Q: The target is a bacterial mannose-6-phosphate isomerase of the cupin superfamily.

Target sequence: MKTNILQKFELFNDHWSPKIIGELNGQQLKLAKVKGDFVWHDHANEDELFLVYKGTLFLDFRDRETVELNPGDFYIVPKGVQHFPRTKNGMEVWLLLLEPASTKHTGEEKTELTVEECEWI

Starting binder sequence: PPLSEAMRRAIERLIERLERRAEALQAAQERLDEQGGEGGKPEERRLYRLLMRVFRAINQLQRALRQQ

Co-folded model of the target and the binder:
Amino acid sequence: MKTNILQKFELFNDHWSPKIIGELNGQQLKLAKVKGDFVWHDHANEDELFLVYKGTLFLDFRDRETVELNPGDFYIVPKGVQHFPRTKNGMEVWLLLLEPASTKHTGEEKTELTVEECEWI
Amino acid sequence: PPLSEAMRRAIERLIERLERRAEALQAAQERLDEQGGEGGKPEERRLYRLLMRVFRAINQLQRALRQQ
Repeated sequence: MKTNILQKFELFNDHWSPKIIGELNGQQLKLAKVKGDFVWHDHANEDELFLVYKGTLFLDFRDRETVELNPGDFYIVPKGVQHFPRTKNGMEVWLLLLEPASTKHTGEEKTELTVEECEWI
Repeated sequence: PPLSEAMRRAIERLIERLERRAEALQAAQERLDEQGGEGGKPEERRLYRLLMRVFRAINQLQRALRQQ
């Protein structure tokens, strides 16, 4: 089904709460609006693509130089790589993410430490 | 039905408390970083999950304020 990314961005105003807009080959396409600083984290079993649709995102790393992403830029954070997302001047940034459907599942286990499922829109 | 003025202010105050909680979680992680990574990934993963819950709560409350 044809999907318009801008129309999907108009469906939510949540920050730091990715929304699933499609799935292919076990990967999920997600949209997110983010603003300000996040925290250091990694994903043990998943590579994660960050593509900037609007605004400027910085990705700080412990083992490499900070990456600046402007509209049209993307970067793939390899699994296990600690990163710290933050937005330029605290402004809102619109992201497209691509990552496996099992980002919160490192196998079949569900625990109190498991991140909840992202919302489909 | 629309939110009362008192309910709106109560929600706004709760959002402010949650925002301060998010800042505290971020500050807690900075202290872990200063300790040279001794705490390791379990504590960072716990802080990450707590922060995601806080942001989700803030988003829900902000949505309630917008849906008059």

All structures and outcomes here are computed predictions that only experiments could confirm.

What happens with Y to L at binder position 48, in helix 2, where the tyrosine rests against the target's F38, H41 and H43?

A: The mutant ranks better and becomes the reference. Leucine keeps only the F38 contact, and the binder also loses contacts with target W40, D42 and R62. A medium-sized aliphatic side chain may fit beside F38 well enough to outweigh those losses.

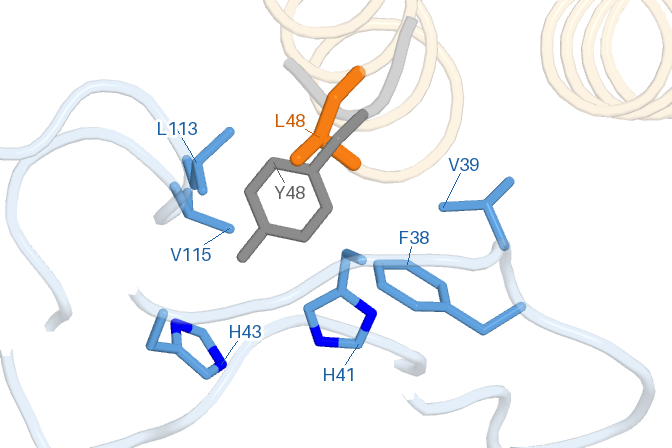
Y to L at position 48, with the old side chain gray, the new one orange, and target residues including F38, H41 and H43 blue. Dashes in these pictures mark polar contacts in a single prediction; some don't hold up in repeat predictions, and the text doesn't count them.

Q: What about Q to A at position 60, in helix 2? The glutamine has no lasting contact with the target.

A: It ranks about the same, so the reference stays. Alanine makes no stable contact either, suggesting that this position contributes little to the interface.

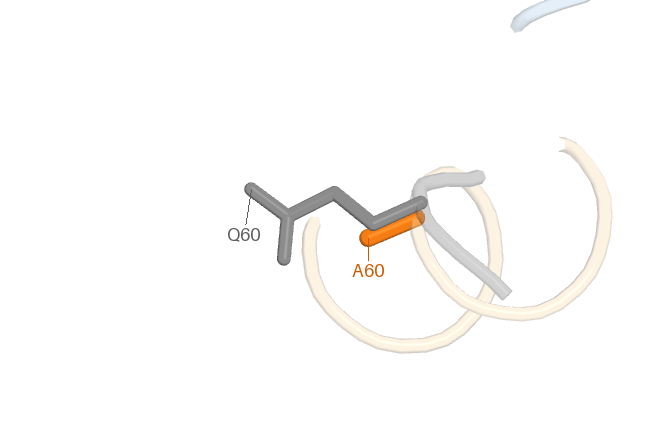
Q to A at position 60, with no target residue near enough to show.

Q: Suppose helix 2 takes both L to Q at position 48 and M to F at position 52. Each old residue lies against target F38.

A: That ranks far worse, and the binder cannot be placed reliably. Added polarity at 48 or a rigid ring at 52 could spoil the packing around F38, but the two effects cannot be separated.

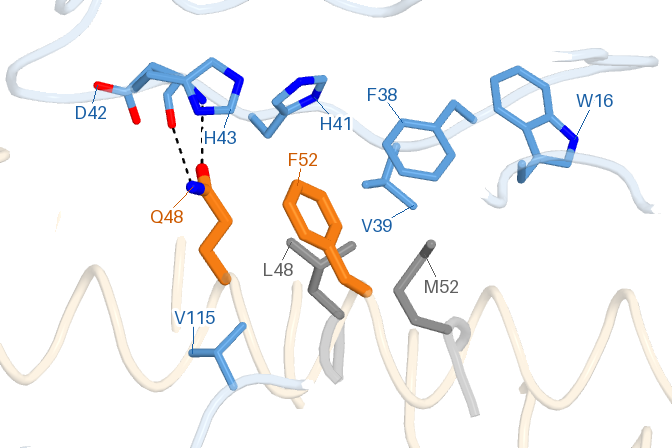
L to Q at position 48 and M to F at position 52, near target W16, F38 and V115.

Q: In helix 1, how do E to N at position 30 and E to D at position 34 fare together? Neither glutamate consistently touches the target.

A: They rank better, and both enter the reference. N30 packs against target V39 and W40 and hydrogen-bonds to the W40 backbone, while D34 forms a salt bridge with target R62. Binder D33 also gains a hydrogen bond to target Q82. The shorter side chains seem to place their polar groups at useful distances, though neither mutation can take the credit alone.

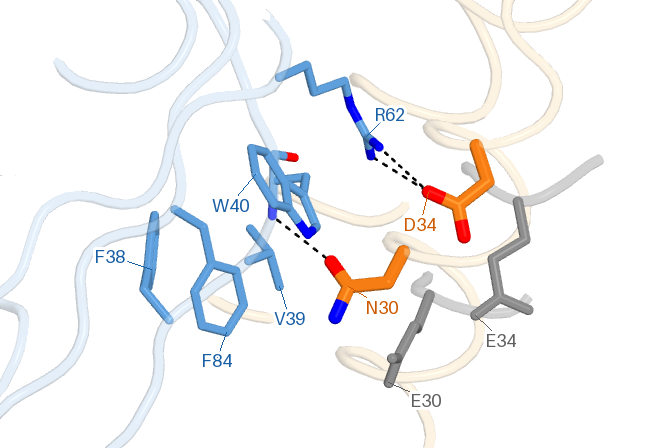
E to N at position 30 and E to D at position 34, with target V39, W40 and R62.

Q: Binder L51, in helix 2, only grazes target F38 and V39. What does L to V at position 51 do?

A: It ranks worse. Valine packs against V39, and binder Q29 and D33 gain packing on target W40 and R62, respectively. However, binder N30 loses its packing and its backbone hydrogen bond, which may cost more than the new contacts return.

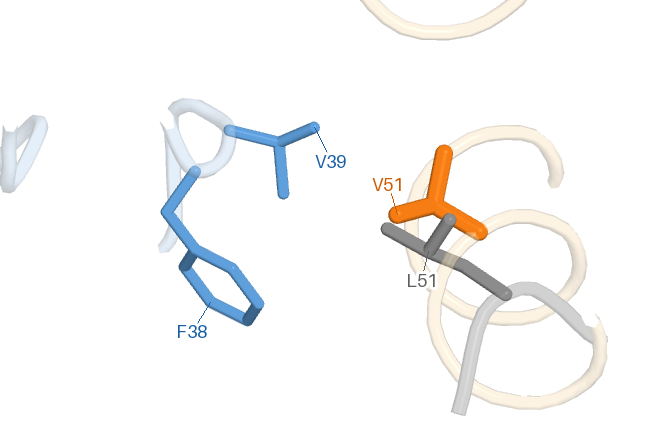
L to V at position 51, beside target F38 and V39.

Q: And N to G at position 30, where the asparagine touches target V39 and W40 and bonds to the W40 backbone?

A: This mutant ranks worse. Glycine holds no steady contact, and although binder L51 now packs against V39, the links from binder D33 to target Q82 and binder D34 to target R62 vanish. Asparagine probably helps seat this stretch, and glycine may also loosen the helix.

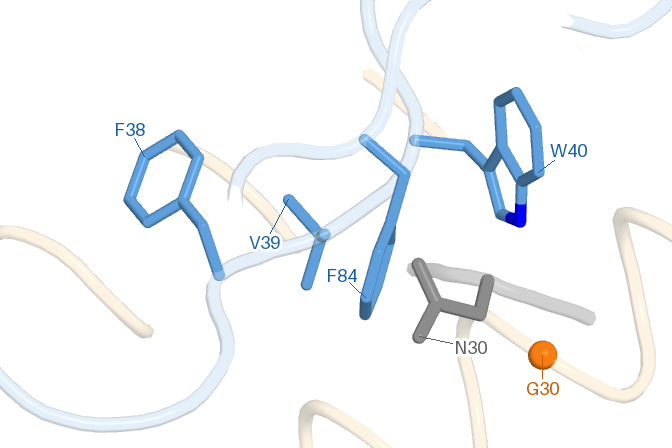
N to G at position 30, with target F38, V39, W40 and F84.

Q: In helix 2, binder F55 sits against target W16 and F38. What comes of F to D at position 55?

A: The ranking is far worse, and no dependable binding pose emerges. A small charged group is presumably a poor replacement for a ring that covers two aromatic side chains.

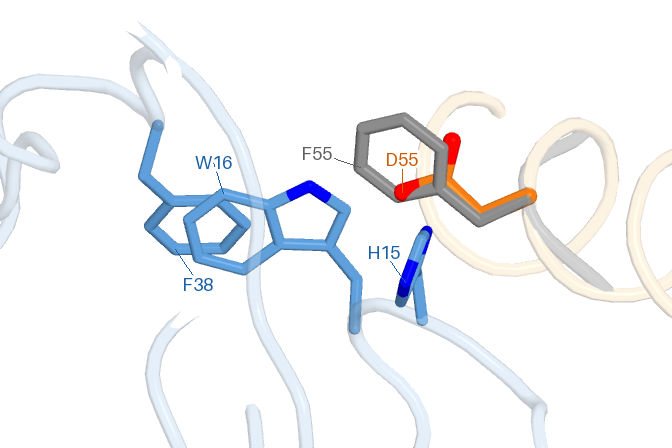
F to D at position 55, overlaid on the reference pose, with target H15, W16 and F38.

Q: How about L to F at position 48, where the leucine contacts target F38?

A: It ranks far worse, even though phenylalanine touches both F38 and V39 on the target. The contacts don't explain the drop. Since tyrosine also trails leucine, an aromatic ring may be the wrong shape here.

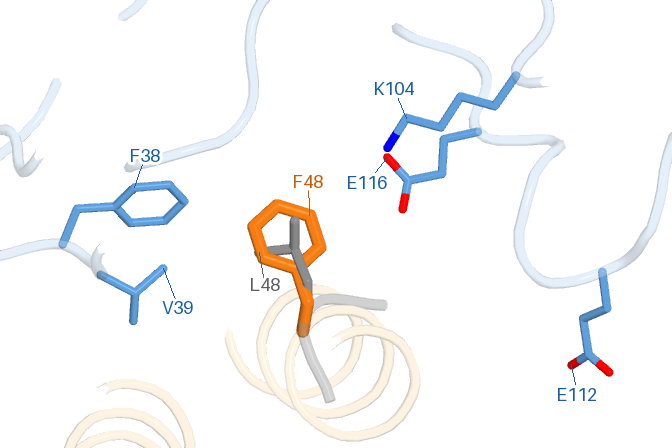
L to F at position 48, with target residues including F38, V39 and E112.

Q: Take R to M at position 56 with R to I at position 63, both in helix 2. R56 forms a salt bridge with target E116, and R63 forms one with target D14 while lying near the like charge of target K19.

A: The pair ranks far worse and leaves the binder's placement uncertain. Trading two salt bridges for hydrophobic side chains may remove attractions that orient the helix, but each mutation's share is unknown.

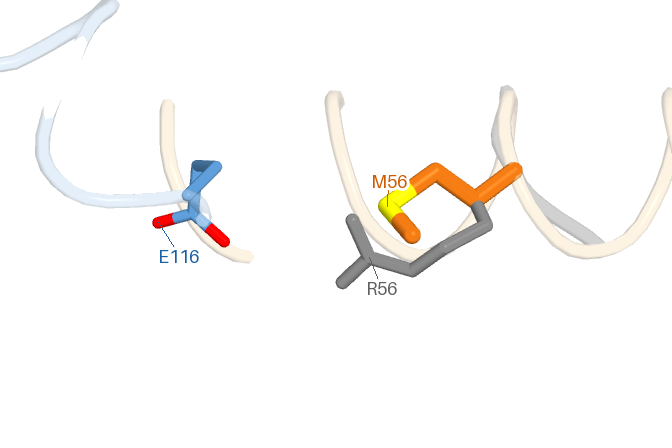
R to M at position 56, overlaid on the reference pose, with target E116.

Q: What if the leucine against target F38 changes through L to T at position 48?

A: The mutant ranks far worse, with no trustworthy pose. Threonine is shorter, partly polar and less suited to a helix, so it probably cannot reproduce leucine's packing.

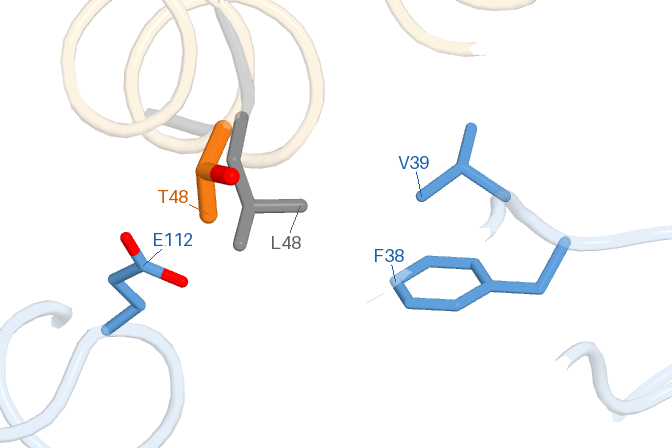
L to T at position 48, overlaid on the reference pose, with target F38, V39 and E112.

Q: And L to R at position 48, at that same contact with target F38?

A: Arginine also ranks far worse, and the prediction settles on no convincing arrangement. Its length and charge likely suit this nonpolar contact poorly. Together, the substitutions suggest that the site needs both leucine's hydrophobicity and its shape.

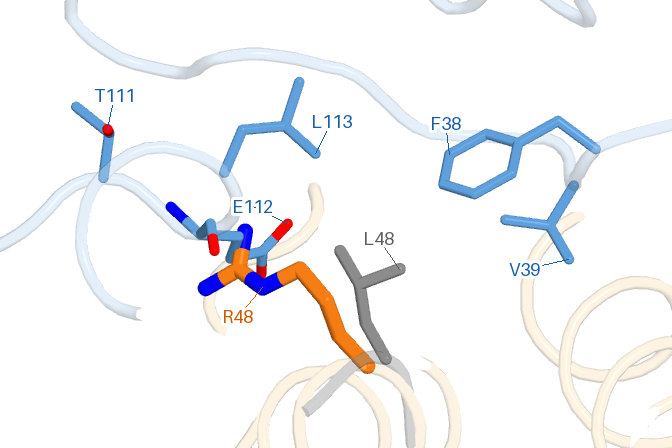
L to R at position 48, overlaid on the reference pose, near target F38, E112 and L113.

Q: Consider N to S at position 30 with D to V at position 33, in helix 1. N30 contacts target V39 and W40, including the backbone bond. D33 touches W40, pairs with target R62 and hydrogen-bonds to target Q82.

A: The ranking is essentially unchanged, and the reference stays. Serine just brushes W40, while valine packs against it. That packing might offset the lost polar bonds, but the contacts alone don't account for the tie.

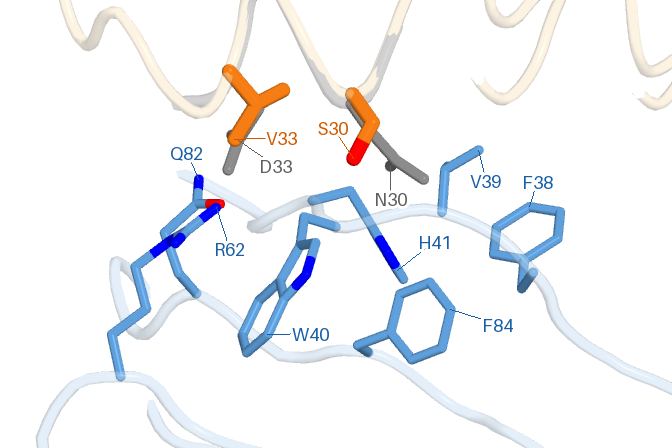
N to S at position 30 and D to V at position 33, near target V39, W40, R62 and Q82.

Q: What about N to V at position 30 with K to H at position 41? N30 has those same contacts with target V39 and W40, and K41, in helix 2, forms a salt bridge with target D42.

A: This combination ranks worse. Valine hardly reaches W40, and histidine finds no stable partner. Binder D33 loses its bond to target Q82, and binder D34 its bridge to target R62. The thinner polar network is a plausible cause, with either mutation possibly responsible.

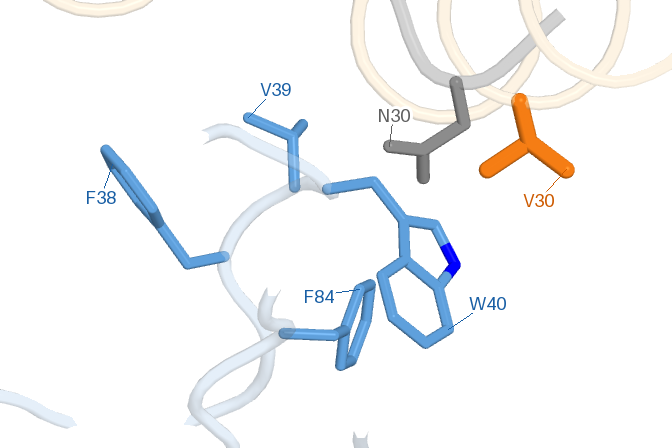
N to V at position 30, with target F38, V39, W40 and F84.

Q: Binder D34 pairs with target R62. How does D to W at position 34 compare?

A: It comes out about level and is not kept. Tryptophan lies against R62, perhaps compensating for the salt bridge. Binder E44 takes over from binder D33 in bonding to target Q82, but also approaches the like charge of target D42.

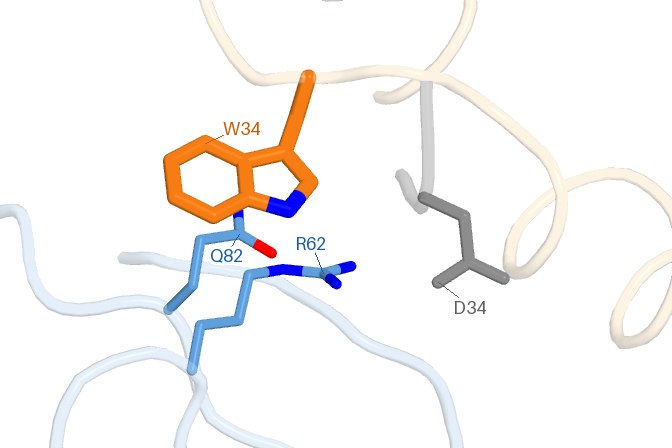
D to W at position 34, with the reference binder overlaid on the mutant's pose, beside target R62 and Q82.

Q: In helix 1, binder Q29 touches target V39 and hydrogen-bonds to the backbone of target W40. What follows from Q to I at position 29?

A: The mutant ranks better and is the new reference. Isoleucine keeps the V39 contact without the backbone bond, and binder D33 loses its bond to target Q82. A nonpolar neighbor probably suits V39, particularly with binder N30 already bonding to the W40 backbone.

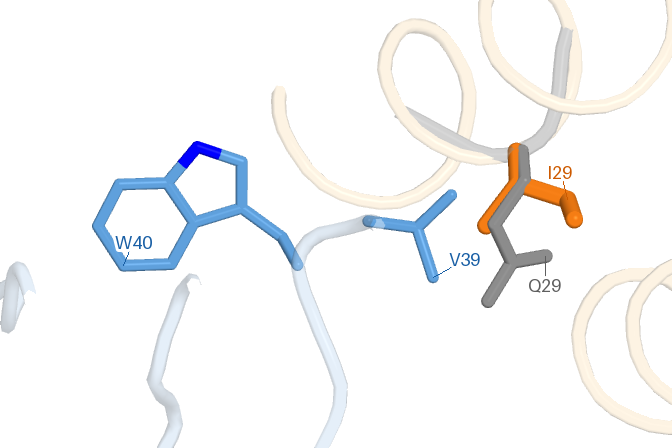
Q to I at position 29, beside target V39 and W40.

Q: How about D to A at position 33 with R to A at position 56? D33 touches target W40 and pairs with target R62, while R56 pairs with target E116.

A: Together they rank better, and the reference takes both. A33 lightly touches target W40, R62 and Q82, A56 has no steady partner, and binder R49 gains packing on target V115. Neither mutation is isolated, but both salt bridges appear dispensable here. The earlier drop at positions 56 and 63 may therefore stem from the change at 63 or from methionine itself.

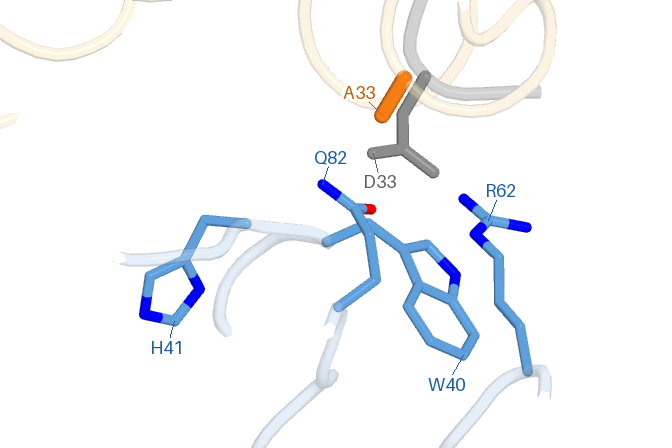
D to A at position 33, with target W40, H41, R62 and Q82.

Q: What of Q to K at position 26 with R to K at position 45? Q26, in helix 1, bonds to the backbone of target D37 and F38 and touches target V39. R45, in helix 2, has no regular contact.

A: The ranking hardly moves, so neither is adopted. K26 retains the D37 bond and V39 packing, which may be enough without the F38 bond. K45 stays unengaged, and binder R49 loses its contact with target V115.

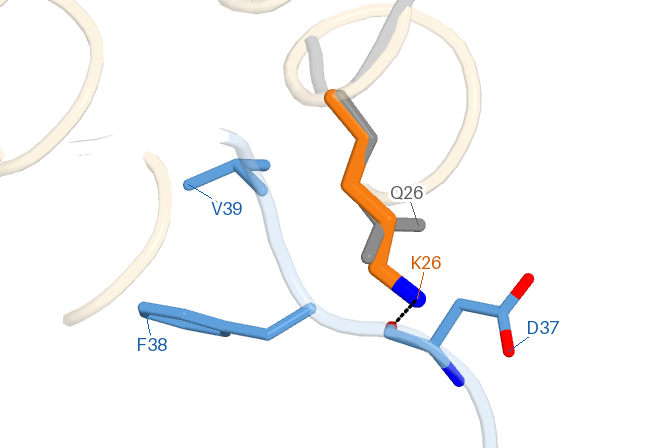
Q to K at position 26, with target D37, F38 and V39.

Q: And R to K at position 45 alone, where the arginine has no steady target partner?

A: It also ranks about the same, leaving the reference in place. Lysine gains no contact, and binder R49 again leaves target V115. This suggests that the lysine at 26 is roughly neutral too.

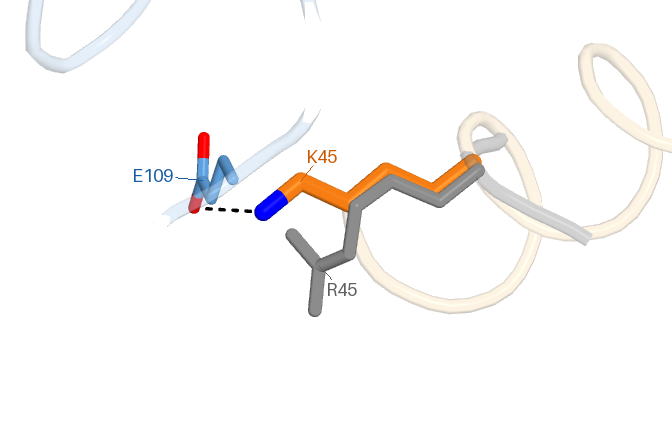
R to K at position 45, near target E109.

Q: What happens with Q to M at position 26 and K to E at position 41? Q26 bonds to the target backbone at D37 and F38 and touches V39, while K41 pairs with target D42.

A: The mutant ranks far worse, and the binder shifts on the target. Methionine packs against F38 and V39 without the hydrogen bonds, and glutamate has no lasting contact. Packing also disappears between binder N30 and target W40, and between binder R49 and target V115. The missing backbone bonds, repulsion from D42, or both could be responsible.

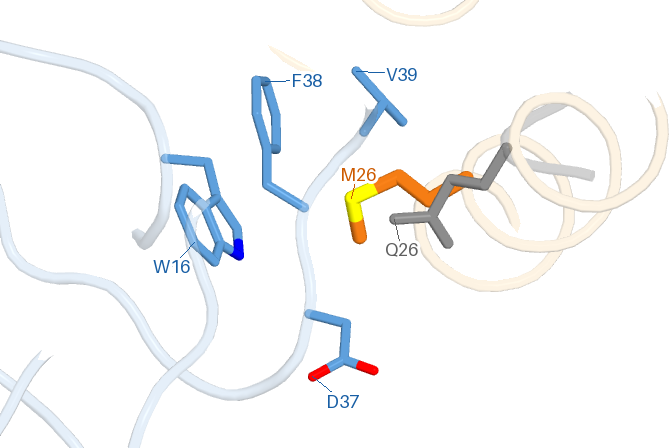
Q to M at position 26, with target W16, D37, F38 and V39.

Q: Which design ranks best overall?

A: The best is the current reference: PPLSEAMRRAIERLIERLERRAEALQAAINRLADQGGEGGKPEERRLLRLLMRVFAAINQLQRALRQQ

It ranks far better than the start and has a confidently predicted interface. It carries Q to I at position 29, E to N at position 30, D to A at position 33, E to D at position 34, Y to L at position 48 and R to A at position 56.

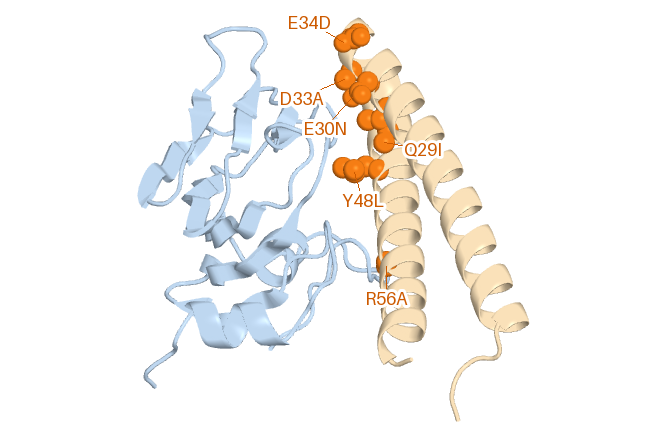
The final complex, with the target pale blue, the binder pale orange and the side chains that differ from the start as orange spheres.

Q: What does this target want from a binder?

A: The predictions favor a hydrophobic patch on helix 2 around target F38, made of L48, M52 and F55, with F55 also covering target W16. On helix 1, they favor nonpolar isoleucine at 29 against target V39, and polar side chains at 26 and 30 that can bond to the target backbone at D37, F38 and W40.

Around that core, binder D34, K41 and R63 pair with target R62, D42 and D14, respectively. Not every salt bridge seems necessary: tryptophan is tolerated at 34, and alanines at 33 and 56 are favored together. The case for keeping M52, K41 and R63 rests only on double mutants.

For predicted binding, the things to avoid are aromatic, polar or charged residues at 48, aspartate at 55, valine at 51, glycine at 30, and giving up the backbone bonds at 26 while reversing the charge at 41.